# Designing a minibinder against Mytilus craniofacial development protein 2-like

The target is craniofacial development protein 2-like, from Mytilus.

Target sequence: MPKSLLRVGGWNFRTKYEVGKTAQIEKEMLNYNIDILGISECWWTGYGSVITTNGQKIVYSGRKDNIHREVVAIIMNKQASKALIEWKHIGERLITARFHSKYVKLTLIQSYAPTNEADIETKTDFYEKFRSVMEGVHTHDVALVNGDLNAKVGR

Starting binder: DPDVDALKRLLRRILRRLGEGRVTFTTEFRGRRLRITLLLRRLPDGDVKLDANVEMDGDTLEIENIADSLDNVVDQVVHFIAGWVAQ

In silico complex, binder last:
């Protein structure tokens, strides 16, 4: 287990994927000394994980259709990847990952809330899943909620 | 991008013929020789789950448990390969 703290950042892509975006993200994590980066609105569909030669790990959860808009991901450098306990793909708007940390375990919840323009069913589904995730956080974990909050009050 | 499209077509052809199971092959992509191992599994809902290992000049990309339709997992794998080769 690393003795140092894990540094967590957040990044909302405003555009669809480009070839090479992963490399840009890796460079920025190094430049800003970030170990764990939550992102949204990246290109990926379905869910899965990727491990690079350098031990960096990406886990993601997106849409099943061909729409590359709603996706959430967590990118980990080598140190954070080694600290990963578990991760869960909840849907295109929610992903969680749990880590060993210096003093306590950390649960990162990366979210991408629906816009105020989304139908009531979509908003209700998101907040029910979000509530369920929060209720399921282990008692002794520090929970960090990250992501872009697009919708207002109507929740 | 014709190189990306060609790789997608190749992977789709291979995986459709495979149905399920493991396959290893080599190909060229943007002047680089890639050795690709795919493990394809069918899921009860009609989707697939794909693992991929890609080797290039001693470097390795590991892609695990990508789950989606066959066409979408291929697109995703090729996307990761293209970004990785470009680094």
């Amino acid at each position: 287990m690393p003795k140092s703290l894990l540094r967590v950042g957040g990044w909302n892509f405003r555009t669809k994927y480009e070839v090479g975006k992963t490399a840009q993200i890796e460079k920025e994590m190094l430049n800003y000394n970030i170990d764990i980066l939550g992102i949204s609105e990246c290109w990926w569909t379905g869910y899965g994980s990727v491990i690079t030669t350098n031990g960096q790990k990406i886990v993601y959860s997106g849409r099943k259709d061909n729409i590359h808009r709603e996706v959430v991901a967590i990118i980990m450098n080598k140190q954070a990847s080694k600290a990963l306990i578990e991760w869960k793909h909840i849907g295109e708007r929610l992903i969680t990952a749990r880590f060993h940390s210096k003093y306590v375990k950390l649960t990162l919840i990366q979210s991408y809330a629906p816009t105020n323009e989304a139908d009531i069913e979509t908003k209700t589904d998101f907040y029910e899943k979000f509530r369920s995730v929060m209720e399921g956080v282990h008692t002794h974990d520090v929970a960090l909620v990250n992501g872009d909050l697009n919708a207002k009050v109507g929740r | 991008d014709p190189d990306v499209d060609a790789l997608k077509r190749l992977l789709r052809r291979i995986l459709r013929r495979l149905g399920e199971g493991r396959v290893t092959f080599t190909t060229e992509f943007r002047g680089r020789r890639l050795r690709i191992t795919l493990l394809l599994r069918r899921l009860p809902d009609g989707d697939v789950k794909l693992d991929a290992n890609v080797e290039m000049d001693g470097d390795t990309l590991e892609i695990e448990n990508i789950a989606d339709s066959l066409d979408n997992v291929v697109d995703q794998v090729v996307h990761f390969i293209a970004g990785w080769v470009a680094q």

All structures here, and the effect of every change on binding, come from computational prediction rather than measurement.

## Step 1: Q76Y

Q76, in the binder's second helix, packs against target W44 and Y60 and hydrogen-bonds to the backbone of T45. With tyrosine, predicted binding is weaker, and no reliable pose emerges. A rigid ring probably cannot reproduce glutamine's fit and hydrogen bonding.

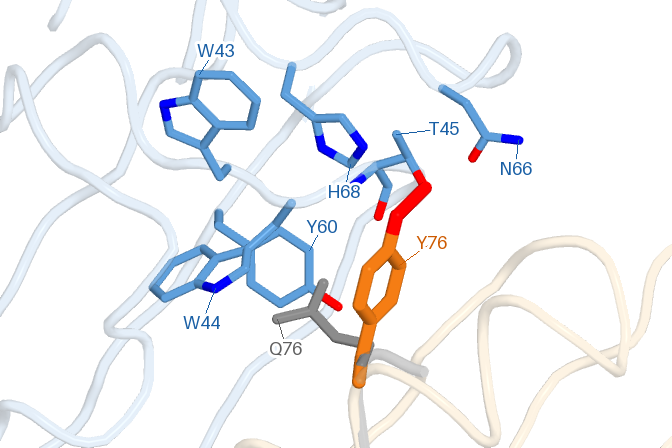
Q76Y near target W44, T45 and Y60, with the old side chain gray, the new one orange and target residues blue. Dashes in these pictures mark polar contacts in a single prediction; the text goes by what most predictions agree on, which may be fewer bonds.

## Step 2: D75E

Neighboring binder residue D75 has no consistent contact with the target. The calculation disfavors glutamate and leaves the binder's placement uncertain. The charge is unchanged, and the contacts offer no explanation.

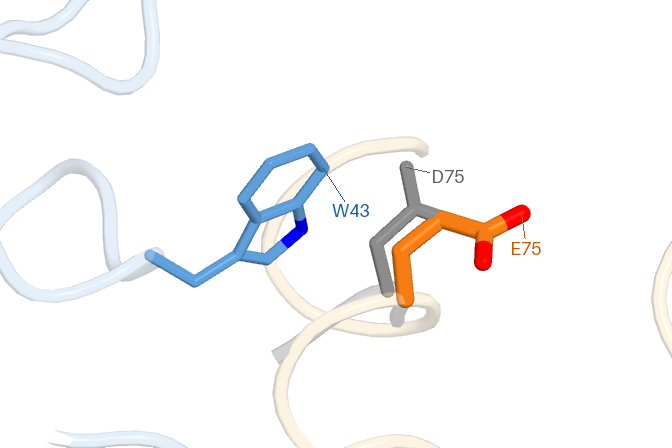
D75E beside target W43.

## Step 3: F80L

On the same helix, F80 rests on a hydrophobic patch of target W44, V50 and Y60. Leucine weakens predicted binding, with no dependable pose. Its shape may fill this patch less well.

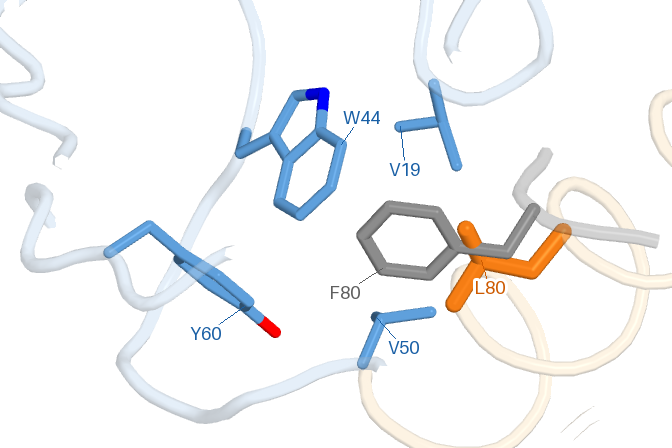
F80L with target V19, W44, V50 and Y60.

## Step 4: D59T and F80Y

D59, on the binder's fourth strand, grazes target T53, while F80 covers the hydrophobic patch. The pair is disfavored, and the model cannot settle on a pose. Burying tyrosine's hydroxyl could be costly, but neither change is tested alone.

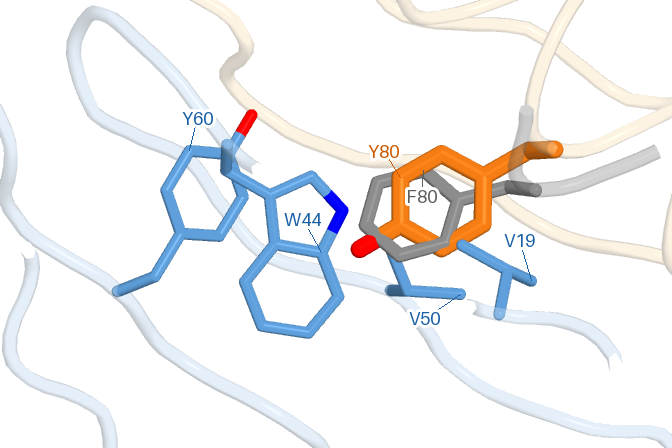
F80Y with target V19, W44, V50 and Y60.

## Step 5: E64K and I66M

Both sit on the binder's fourth strand. E64 pairs its backbone with target S49, and I66 brushes target Y47, G48 and Y60. Predicted binding is essentially unchanged, so the parent sequence stays. These contacts persist, and binder Q76 gains packing on target T45. Backbone pairing is largely indifferent to side-chain charge, which may explain the tolerance.

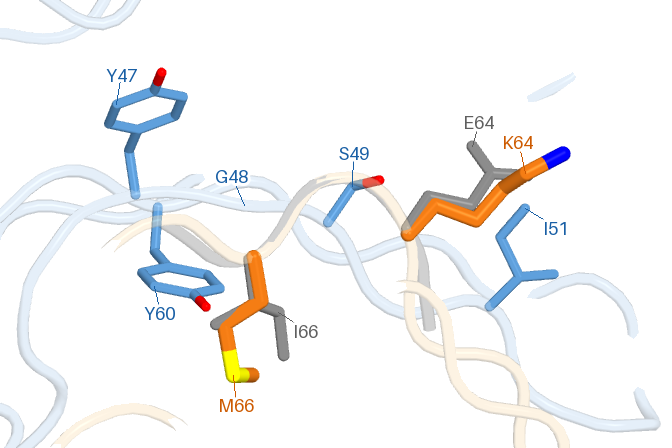
E64K and I66M with target Y47, G48, S49, I51 and Y60.

## Step 6: E64I and G83R

Binder E64 pairs with target S49, and G83, in the second helix, lies lightly against target V19 and G20. Together the changes give weaker predicted binding and no trustworthy pose. Arginine may crowd a spot where glycine fits, though isoleucine could also be responsible.

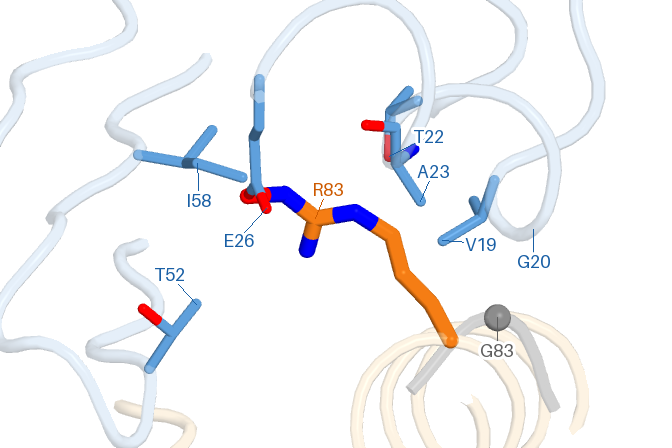
G83R with target V19, G20, T22 and A23.

## Step 7: A82S

A82, also in the second helix, makes only glancing contact with target V19. Serine makes predicted binding much stronger, and this design becomes the parent sequence.

S82 has no lasting target contact, but the pose shifts. Binder D47 gains packing on target K64, binder L61 packs on target V50, and binder T60 adds a hydrogen bond to target T53. Binder A67 loses its hold on target Y47, and binder E64 gives up a hydrogen bond to target S49. The benefit therefore appears indirect, and the contacts do not show why serine causes the shift.

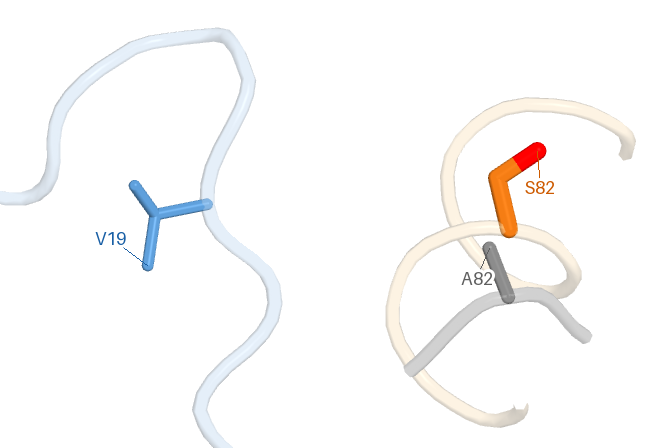
A82S beside target V19.

## Step 8: D68A and F80I

In the shifted pose, binder loop residue D68 packs on target K64 and pairs with its backbone. F80 still covers target W44, V50 and Y60. The calculation favors the pair, and both changes join A82S in the parent sequence.

A68 keeps the K64 contacts, and I80 packs on W44 and V50 without Y60. Binder N72 trades packing on target N66 for a hydrogen bond to it, and packs on target D65. Neither change can be credited alone, but position 80 evidently needs no ring in this setting.

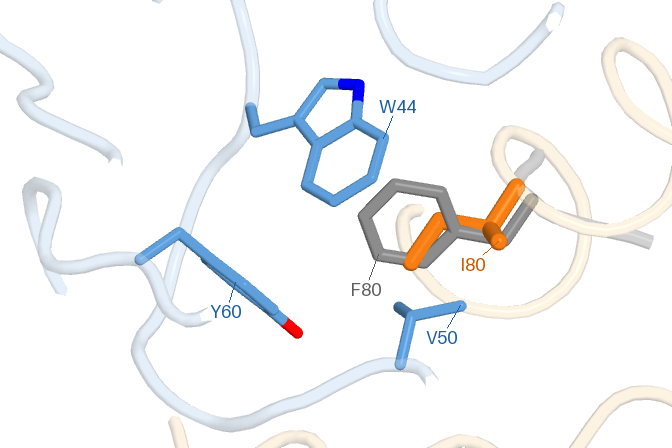
F80I with target W44, V50 and Y60.

## Step 9: A67W

A67 ends the binder's fourth strand and packs on target K64. Predicted binding is much weaker with tryptophan, and no convincing pose remains. The large ring probably does not fit where the chains approach closely.

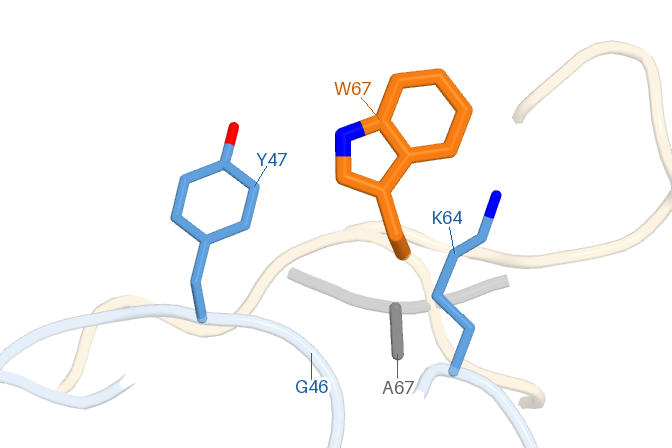
A67W with target G46, Y47 and K64.

## Step 10: E64G

Binder E64 now pairs with target S49 and hydrogen-bonds to S49's side chain and to target Y60. Glycine is strongly disfavored, leaving the pose unresolved. Since lysine was tolerated in an earlier pair, the likelier problem is glycine's flexibility loosening the strand, rather than the lost charge.

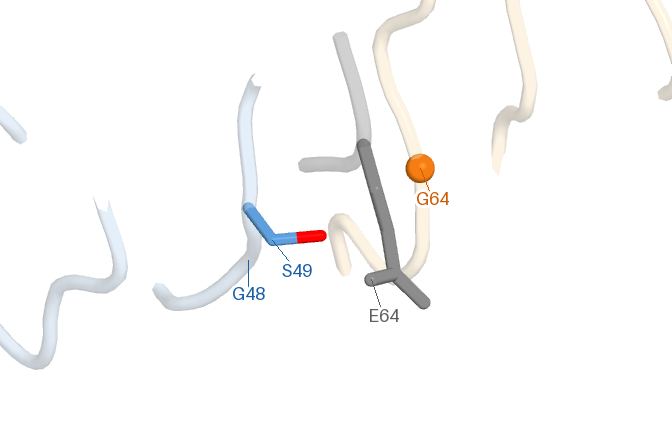
E64G with target G48 and S49.

## Step 11: N65E and I80P

On the binder's fourth strand, N65 hydrogen-bonds to target Y60 and the T45 backbone, while helical I80 packs on target W44 and V50. Predicted binding weakens sharply, without a reliable pose. Either change could be the cause: glutamate cannot donate hydrogen bonds as asparagine does, and proline disrupts helices.

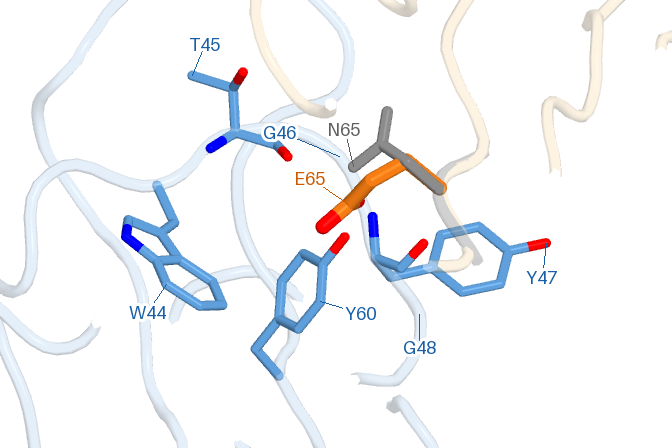
N65E, laid onto the parent's pose, with target W44, T45, G46, Y47, G48 and Y60.

## Step 12: E62M and I66K

Binder E62 pairs its backbone with target I51, and binder I66 both pairs with and packs on target Y47. The calculation shows no clear preference, and the parent sequence is kept. These contacts survive, and binder D47 gains a hydrogen bond to target Y47. Lysine's long aliphatic stem can plausibly stand in for isoleucine against the ring.

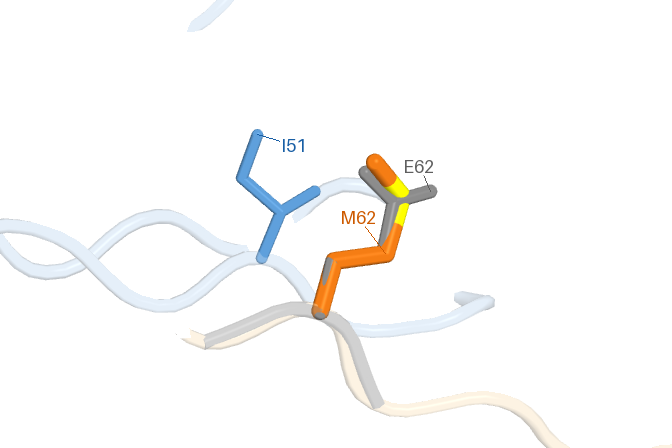
E62M beside target I51.

## Step 13: E62N and A67F

Binder E62 pairs with target I51, and binder A67 touches target K64. This combination is strongly disfavored. N62 keeps its pairing, but F67 packs on target Y47 instead. Binder D47 loses its packing on target K64, binder A68 its backbone bond to K64, and binder N65 its bond to target T45. As with tryptophan, bulk at 67 is the likely trouble, though E62N may contribute.

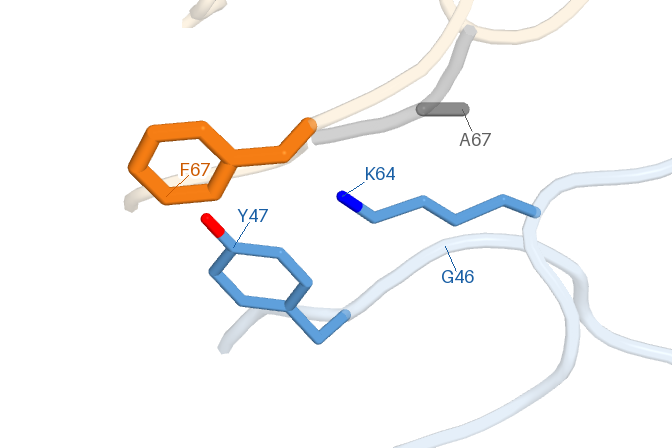
A67F with target G46, Y47 and K64.

## Step 14: T60I

Early in the binder's fourth strand, T60 hydrogen-bonds to target T53 through both backbone and side chain. Isoleucine leaves predicted binding about level and is not carried forward. The backbone bonds remain, suggesting that the hydroxyl adds little.

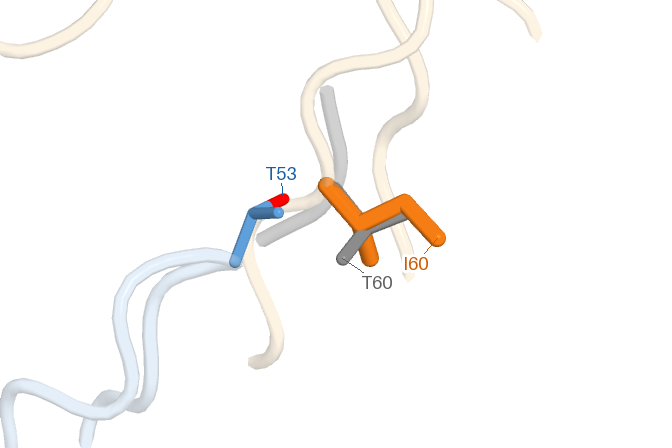
T60I beside target T53.

## Step 15: Q76T

Binder Q76 packs on target W44 and T45 and hydrogen-bonds to T45's backbone and side chain. With threonine, predicted binding is far weaker.

T76 keeps the hydrogen bonds but loses packing on T45. Elsewhere, binder D47, E64 and N65 lose contacts with target K64, Y60 and T45, respectively, while binder I66 gains target Y60 and binder A67 returns to target Y47. Glutamine's reach may help hold the favored arrangement.

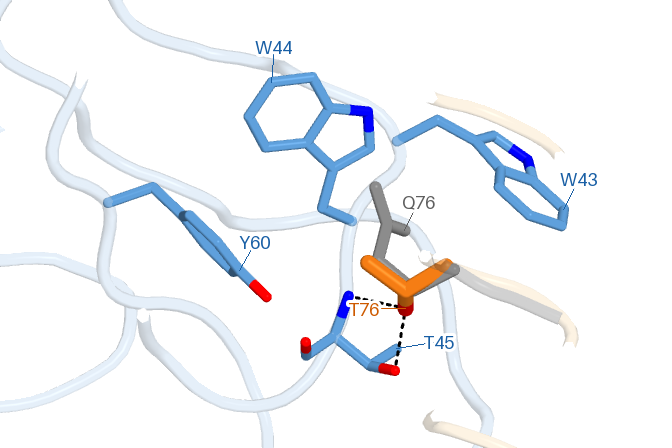
Q76T with target W43, W44, T45 and Y60.

## Step 16: L61E and Q76M

L61, on the binder's fourth strand, packs on target V50, and Q76 grips target W44 and T45. The calculation strongly disfavors the pair and finds no dependable pose. Glutamate brings charge to a hydrophobic contact and methionine lacks glutamine's amide, so both are plausible causes.

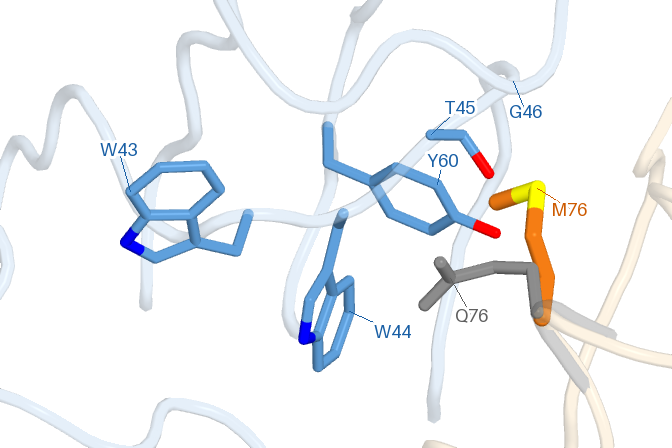
Q76M, laid onto the parent's pose, with target W43, W44, T45, G46 and Y60.

## Step 17: D59W

Binder D59 only skims target T53. Tryptophan makes little difference to predicted binding, so the parent sequence stands. W59 does pack on T53, but added contact at this edge apparently counts for little.

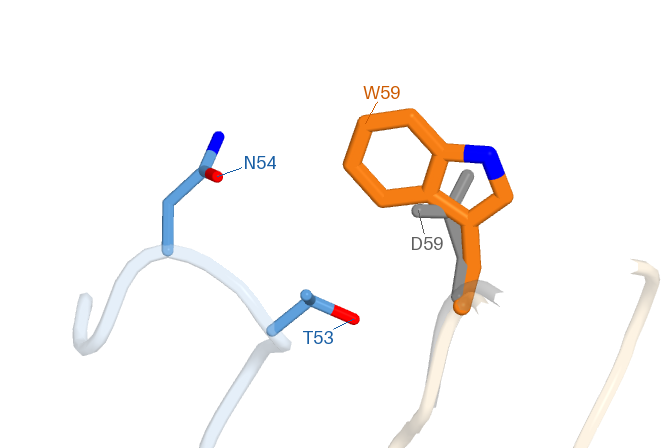
D59W with target T53 and N54.

## What this target wants from a binder

The best design comes from step 8 and carries D68A, F80I and A82S. Its predicted binding is much stronger than the starting binder's, and its interface is modelled with confidence.

Final binder: DPDVDALKRLLRRILRRLGEGRVTFTTEFRGRRLRITLLLRRLPDGDVKLDANVEMDGDTLEIENIAASLDNVVDQVVHIISGWVAQ

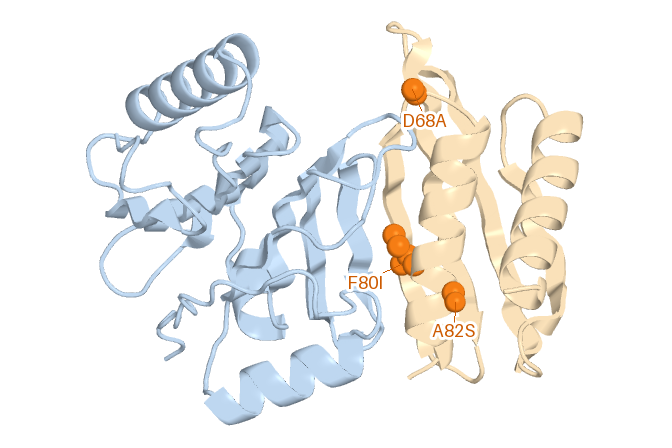
The final complex, with the target pale blue, the binder pale orange and side chains that differ from the start as orange spheres.

The predictions favor a binder strand paired along target Y47, S49, I51 and T53, through binder positions 66, 64, 62 and 60. These positions accept varied side chains, presumably because the backbone does most of the work. Between them, the favored design keeps hydrophobic L61 against target V50, and N65 hydrogen-bonded to target T45 and Y60. Small A67 and A68 sit against target K64, which forms a salt bridge with binder D47.

In the binder's second helix, the predictions favor glutamine at 76 against target W44 and T45, and a well-fitting hydrophobic side chain at 80 against target W44 and V50. Serine at 82 appears to help indirectly. Binder N72 contacts target D65 and N66, and binder W84 and Q87 meet target G20 to A23, although these positions were never varied.

The calculations argue against glycine at binder position 64, large rings at 67, glutamate at 75, replacing Q76, and leucine at 80 in the starting pose. Charge at 61, 65 or 83 and tyrosine or proline at 80 also look unfavorable, but that evidence comes only from paired changes.